A tryptophan on one of the target's helices marked the binding site, with methionine, tyrosine and several charged side chains nearby. The target was a periplasmic heavy metal sensor from Muribaculaceae, possibly a single domain of it, and the binder was a 72-residue minibinder. All structures and effects on binding were estimates from structure prediction, not measurements.

Target: MLAITATSIAGATDKGQRAKWFEEMRRYKSEYIAERLKLDDKQKAEFTPVYEQMDIEIGRLNHEMRQLERNIRKNGESVTETEYEKAAEAQFEMRAKEASIERTYFPKFKKILTPQQLYELKNAERDFNRNLMDKHRRIRGNKH

Starting binder: MDYFDPDDFFEAFLEVAKQNFSSPDEAIIAFENYVEENFPDLDDEEDRDQVMAYGVILIEINERRKKEEEDE

The two are predicted to dock like this:
């Protein structure tokens, strides 16, 4: 019966275990999207890896942006004019770079999704984000 | 609004995952408390909401795994 304590081992993860956790997070999102779009089994199998790959690329972009912003916050009065300009330029370019990545993946989604499902993809992403925010707000409201 | 980096707060999830809670909601509350205690520079409300949203995903996955290990 001691096999039940695998949870304490899960708390001491290495890099491979961390990567598996983030893979499951991305799968959680892609499966929500697939269900919201009412994909059949063939569509889901083809869509999920493509969507997750796009999400990885966008996530790397977001990580780079947050590092620049974190450096600004961390260094406060030590931040140079050049550093402010570089961070501001990155902020102005962020949405364009994200959209560029999404455009690279659009032809792949077009081969998998119906036109109606393809149109609804952005709505499904907004619904996912709203659902997560609503869950957190509900729990926070109960705490207060 | 996808500026959240899950790597920054994965440590908080691991610390909460060591513990046993009676419900996923209690685990989520413990995660929020840990983040508030250990990441005081996370003071923007929208950033905190996004961190909490990703914590919800991680905790729901972990609690599902724990139930599967307890046998049906």

In the starting model, the binder's first and third helices met around the target's Trp21, and its third helix continued across the target's Met25, Tyr28 and Leu132. Every mutation below was made in the binder, on the running best.

## Design 1: positions 10 and 11

Checked in silico, arginine in place of Phe10 with proline in place of Glu11 looked like a downgrade. Phe10 had rested against the target's Arg18 and Trp21, and the variant could not be placed reliably. A positive charge beside that arginine, or a proline disrupting the helix, could have been responsible.

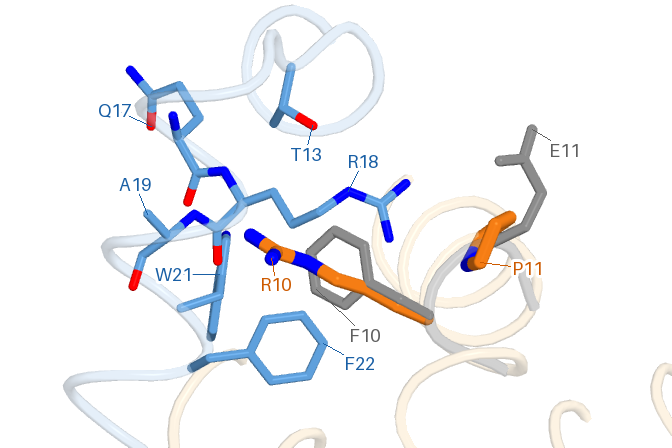
Arg10 and Pro11 laid onto the earlier pose near the target's Arg18, Trp21 and Phe22, with old side chains gray, new ones orange and target residues blue. Only one of the repeated predictions is pictured each time, with dashes for its possible hydrogen bonds; the description keeps to bonds found in a majority of the models.

## Design 2: positions 4 and 14

For proline in place of Phe4 and lysine in place of Leu14, the prediction was essentially unchanged binding. Position 4 was peripheral with either side chain. Lys14 formed a salt bridge with the target's Asp14, perhaps offset by the binder's Ile61 and Arg65 losing contact with the target's Trp21. Neither mutation was kept.

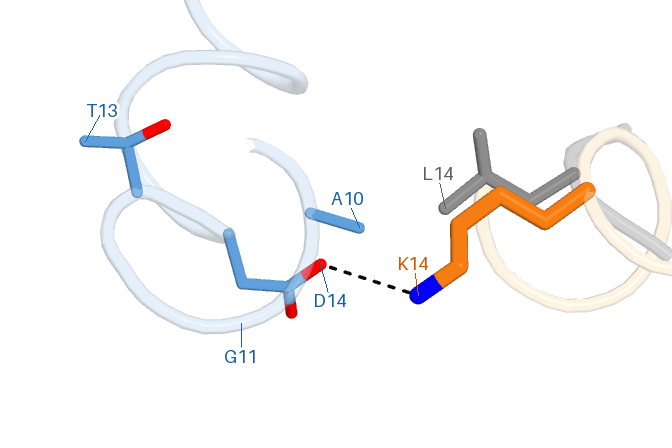
Lysine in place of Leu14, near the target's Thr13 and Asp14.

## Design 3: positions 7 and 65

Introduced together, lysine in place of Asp7 and leucine in place of Arg65 were a predicted setback. No dependable pose emerged. Asp7 had paired with the target's Arg18, while Arg65 had lain against the target's Trp21 and paired with its Glu24. Neither replacement could supply the complementary charge.

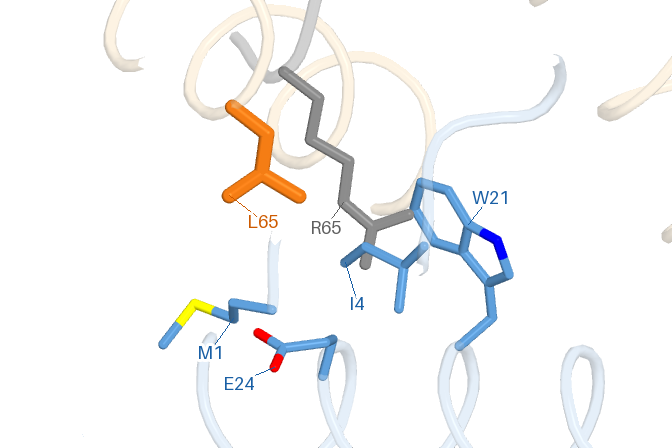
Leucine in place of Arg65, near the target's Trp21 and Glu24.

## Design 4: positions 52 and 57

Glutamate in place of Met52 with phenylalanine in place of Ile57 looked worse in silico, leaving the binding mode uncertain. Met52 had touched the target's His136, and Ile57 had sat among its Met25, Tyr28 and Leu132. A rigid ring may have crowded that space, or the new charge may have been a poor substitute for methionine.

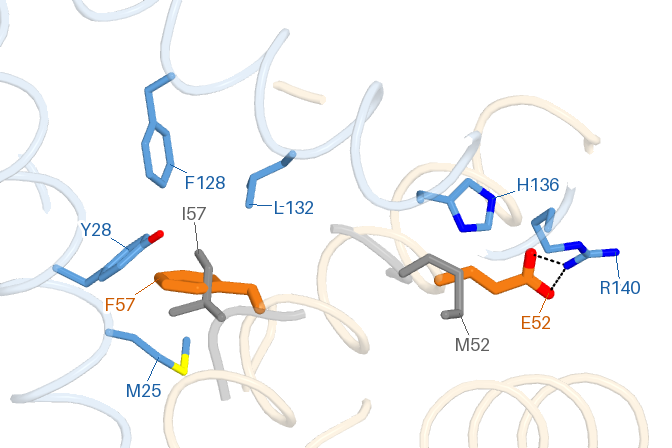
Phe57 and Glu52 in place of isoleucine and methionine, near the target's Met25, Tyr28, Leu132 and His136.

## Design 5: positions 4 and 61

Valine in place of Phe4 and glutamine in place of Ile61 were predicted to reduce binding, and the complex was unresolved. Phe4 had only grazed the target, whereas Ile61 had nestled against the target's Trp21, Glu24 and Tyr28. Putting a polar amide between those aromatic rings was the likelier cost.

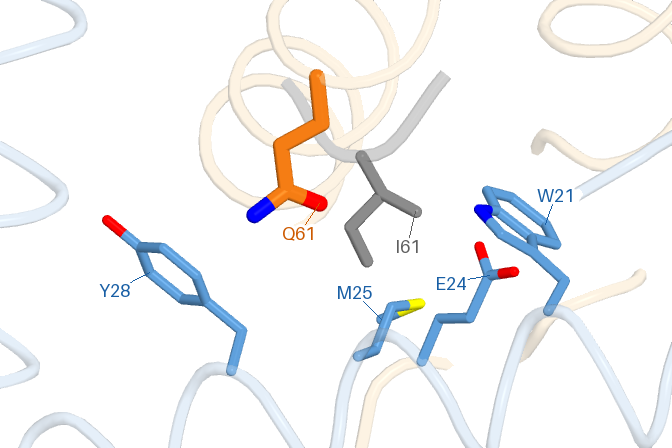
Glutamine in place of Ile61, near the target's Trp21, Glu24, Met25 and Tyr28.

## Design 6: positions 10, 49 and 65

Methionine in place of Phe10, asparagine in place of Asp49 and glutamate in place of Arg65 were together a computed setback, with no trustworthy pose. The mutations removed a ring from the target's Trp21, neutralized the partner of its Arg137 and Arg140, and set a like charge beside its Glu24. Their effects could not be separated.

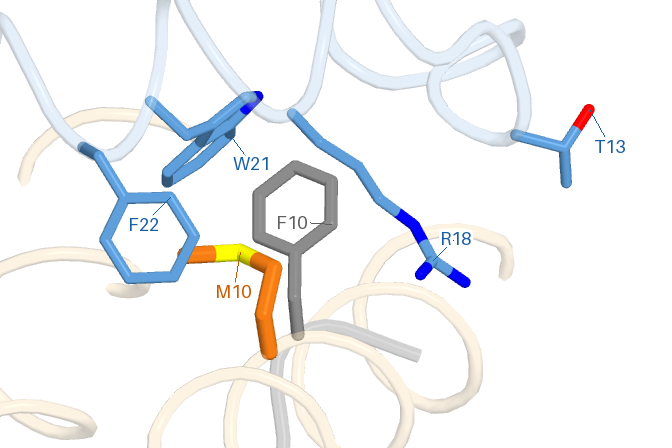
Methionine in place of Phe10, near the target's Arg18, Trp21 and Phe22.

## Design 7: positions 10 and 13

Modelled with isoleucine in place of Phe10 and leucine in place of Phe13, the binder looked weaker. Both rings had contacted the target's Trp21, and without them its placement was uncertain. The replacements were still hydrophobic, suggesting that shape or aromatic character also mattered.

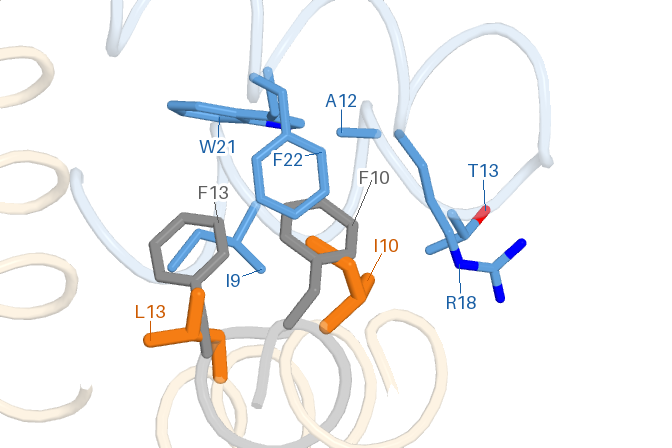
Ile10 and Leu13 in place of phenylalanines, near the target's Ile9, Arg18 and Trp21.

## Design 8: positions 8 and 65

The prediction for glutamine in place of Asp8 with isoleucine in place of Arg65 was reduced binding. The mutations removed the charges that had paired with the target's Arg70 and Glu24, respectively, and no reliable pose was found. As in design 3, a hydrophobic residue at position 65 apparently did not compensate.

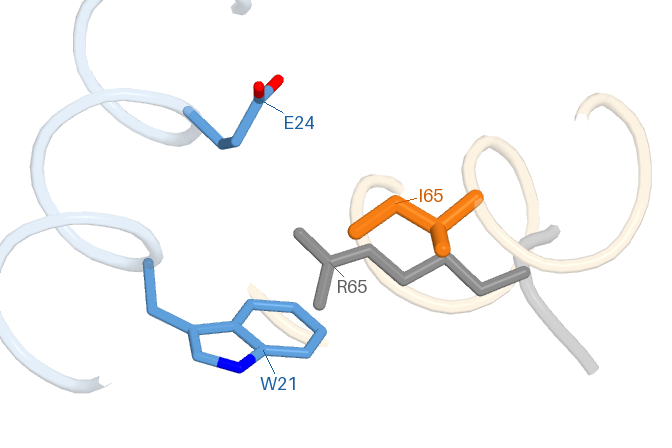
Isoleucine in place of Arg65, beside the target's Trp21 and Glu24.

## Design 9: positions 10 and 69

Asparagine in place of Phe10 with glycine in place of Glu69 was a predicted step back, without a credible complex. Glu69 had hardly reached the target, so the loss of the ring against the target's Arg18 and Trp21 was the more plausible cause, although glycine can also loosen a helix.

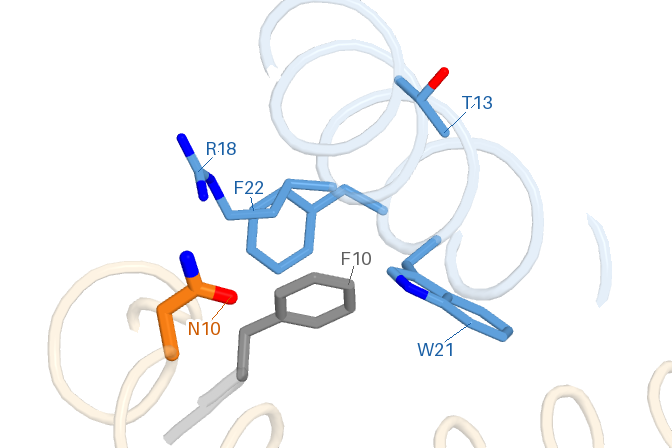
Asparagine in place of Phe10, near the target's Arg18, Trp21 and Phe22.

## Design 10: positions 53 and 61

Checked in silico, arginine in place of Ala53 with valine in place of Ile61 looked like an upgrade. Alanine had touched only the target's Leu132, but the long arginine also reached its Asn129 and Met133. Val61 retained isoleucine's contacts and added the target's Met25. The pose shifted, pairing the binder's Glu11 with the target's Arg18. Broader packing may have explained the gain, and this design became the running best.

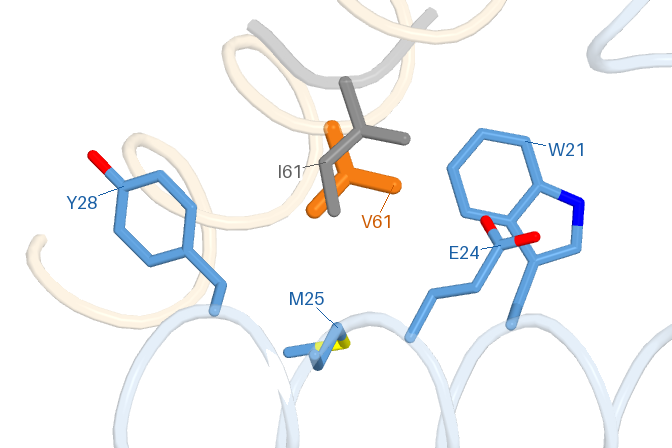
Valine in place of Ile61, among the target's Trp21, Glu24, Met25 and Tyr28.

## Design 11: positions 13 and 17

Glutamate in place of Phe13 and serine in place of Ala17 were predicted to weaken binding. In the running best, both original residues lay against the target's Ile9. Polar replacements presumably suited that hydrocarbon side chain poorly, and the variant had no convincing pose.

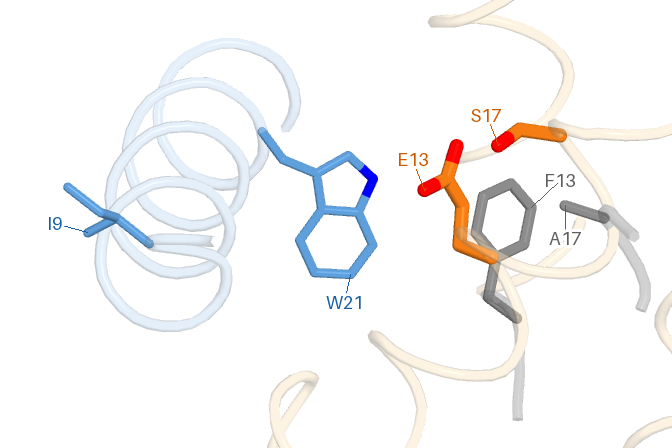
Glu13 and Ser17 in place of phenylalanine and alanine, near the target's Ile9 and Trp21.

## Design 12: positions 2 and 10

Introduced into this binder, serine in place of Asp2 and tryptophan in place of Phe10 were a large predicted setback. Asp2 had been marginal, whereas Phe10 had fitted against the target's Arg18, Trp21 and Phe22. The complex could no longer be modelled confidently, hinting that an aromatic residue here also had to be the right size.

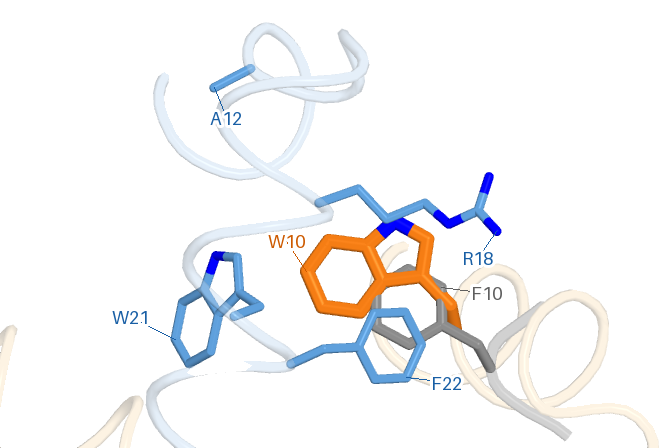
Tryptophan in place of Phe10, near the target's Ala12, Arg18, Trp21 and Phe22.

## Design 13: positions 6 and 69

Glutamate in place of Pro6 with tyrosine in place of Glu69 looked like a wash in silico. Glu6 touched the target's Phe22 as proline had, and Tyr69 found no stable partner. In a shifted pose, the binder's Asp47 paired with the target's Arg73 while Glu11 lost the target's Arg18, possibly an even trade. The mutations were not retained.

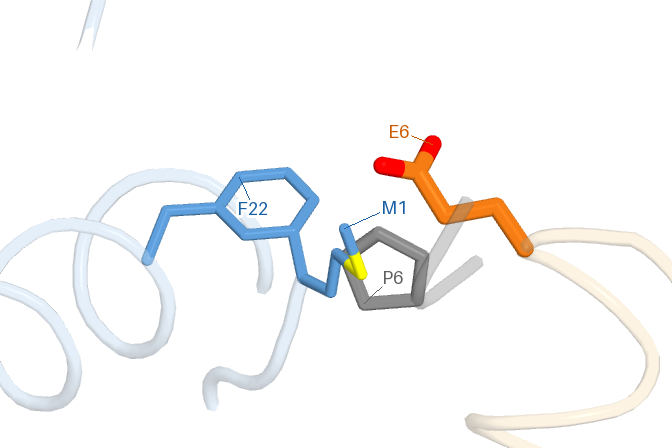
Glutamate in place of Pro6 near the target's Met1 and Phe22, with the old binder laid onto the new pose.

## Design 14: positions 26 and 57

Aspartate in place of Glu26 and leucine in place of Ile57 were predicted to enhance binding, and both were carried forward. Position 26 remained off the interface, and Leu57 met the target's Met25, Tyr28, Phe128 and Leu132 just as isoleucine had. The contacts did not explain the gain, though leucine generally favors helices more.

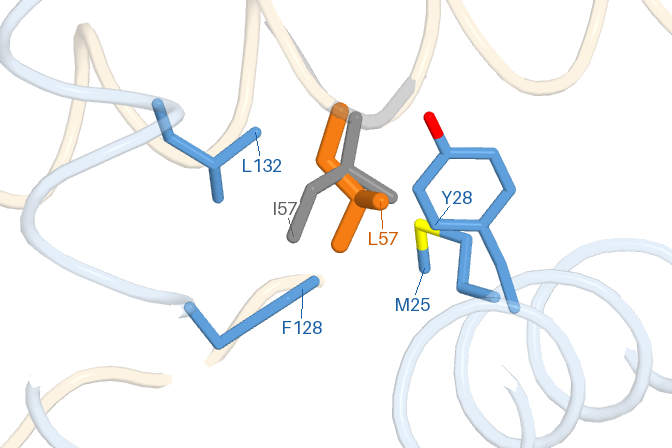
Leucine in place of Ile57, among the target's Met25, Tyr28, Phe128 and Leu132.

## Design 15: positions 3 and 8

Isoleucine in place of Tyr3 with glutamate in place of Asp8 was a computed improvement, giving a new running best. Position 3 gave up its packing against the target's Met65 and Met94, and position 8 lost its salt bridge to the target's Arg70. The pose shifted and the binder's Met1 reached the target's Met94, but these changes offered no clear explanation.

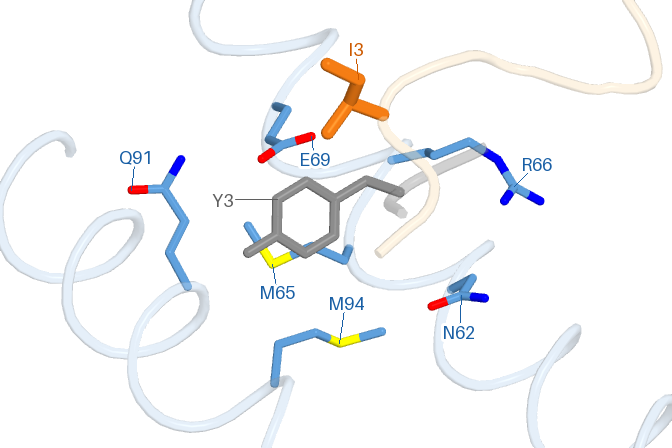
Isoleucine in place of Tyr3, near the target's Met65, Arg66, Glu69 and Met94.

## Design 16: positions 25, 54 and 62

In silico, glutamate in place of Asp25, phenylalanine in place of Tyr54 and alanine in place of Asn62 looked like an upgrade. Glu25 stayed on the target's Ile139 but lacked aspartate's salt bridge to its Arg138. Phe54 added the target's Phe22 to an existing contact with its Met25, and Ala62 remained against the target's Trp21. Shedding polar groups beside this hydrophobic patch may have helped, although the pose also moved, bringing the binder's Phe4 onto the target's Arg66. All three mutations were kept.

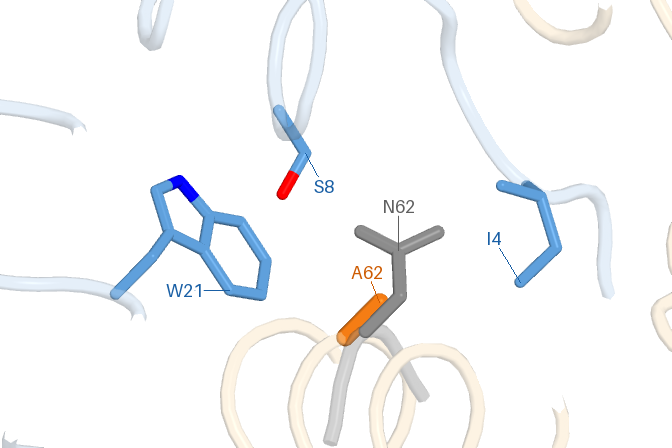
Alanine in place of Asn62, near the target's Ile4, Ser8 and Trp21.

## Design 17: positions 49 and 60

For asparagine in place of Asp49 and leucine in place of Glu60, the prediction was stronger binding, and both were adopted. Asp49 had already lost its starting salt bridges, and asparagine preserved its contact with the target's Met133. Leu60 gave up a hydrogen bond to the target's Tyr28 and a salt bridge to its Lys135 but still lay against both. The ring and lysine's hydrocarbon stem may have suited a nonpolar neighbor.

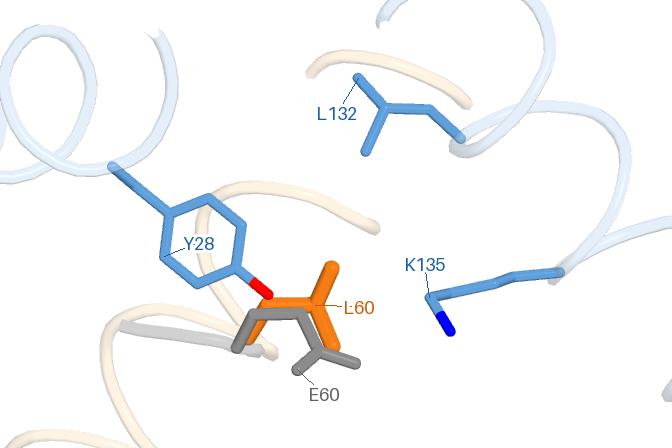
Leucine in place of Glu60, near the target's Tyr28, Leu132 and Lys135.

## Design 18: positions 4 and 22

Isoleucine in place of Phe4 with leucine in place of Ser22 was a large predicted setback. Phe4, peripheral at the start, had come to lie across the target's Arg66, Gln67 and Arg70, whereas isoleucine only brushed Arg66. Leu22 loosened the contact that serine had made with the target's Met1. The binder's Asp2 also lost its salt bridge to the target's Arg66, so both loops may have contributed.

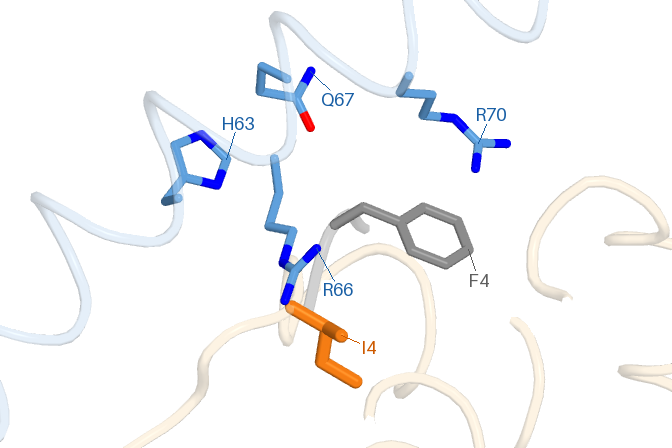
Isoleucine in place of Phe4, near the target's His63, Arg66, Gln67 and Arg70.

## Design 19: positions 6 and 36

Modelled with tyrosine in place of Pro6 and lysine in place of Glu36, the binder looked weaker. Pro6 had rested on the target's His63, while Tyr6 hydrogen-bonded to its Arg66 in a shifted pose. Position 36 had no lasting contact before or after. The binder's Asp2 again lost the target's Arg66, which may have outweighed the new contacts.

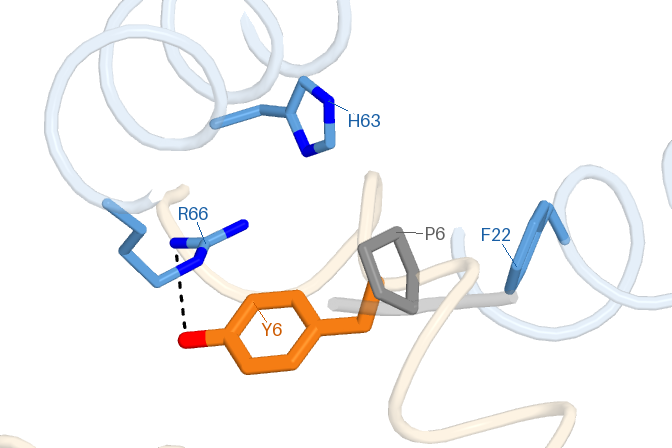
Tyrosine in place of Pro6, near the target's Phe22, His63 and Arg66.

## The final design and the target's preferences

Design 17 was the best overall, with a confidently modelled interface and predicted binding far better than that of the start. It carried the mutations of designs 10, 14, 15, 16 and 17.

Final binder: MDIFDPDEFFEAFLEVAKQNFSSPEDAIIAFENYVEENFPDLDDEEDRNQVMRFGVLLILVAERRKKEEEDE

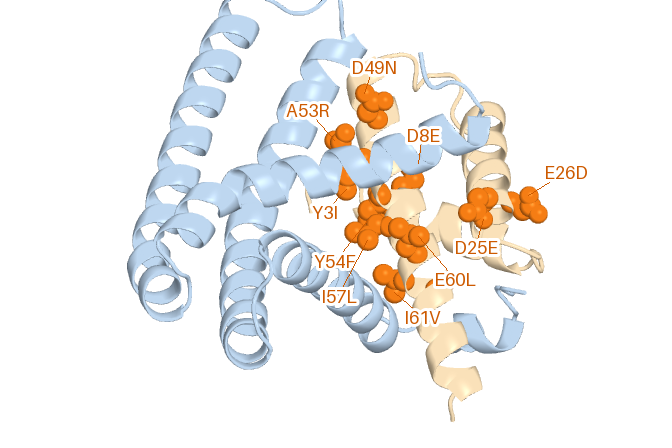
The final complex, with the target pale blue, the binder pale orange and side chains that differ from the start as orange spheres.

Because mutations were always combined, preferences at single positions remained inferences. The predictions favored a largely nonpolar third helix over the target's Trp21, Phe22, Met25, Tyr28 and Leu132: phenylalanine at binder position 54, leucine at 57, 58 and 60, valine at 61 and alanine at 62. They also favored phenylalanine at binder positions 10 and 13 beside the target's Trp21 and, in the final pose, at position 4 across its Arg66 and Arg70.

Around that core, the favored binder had a long arginine at position 53 and complementary charges, with Arg65 facing the target's Glu24, Glu11 its Arg18 and Asp2 its Arg66. The salt bridges at binder positions 8, 25 and 60 appeared dispensable. The predictions argued against replacing the binder's Phe10 or Arg65, placing polar side chains at positions 13 or 61, or putting a bulky ring at 57.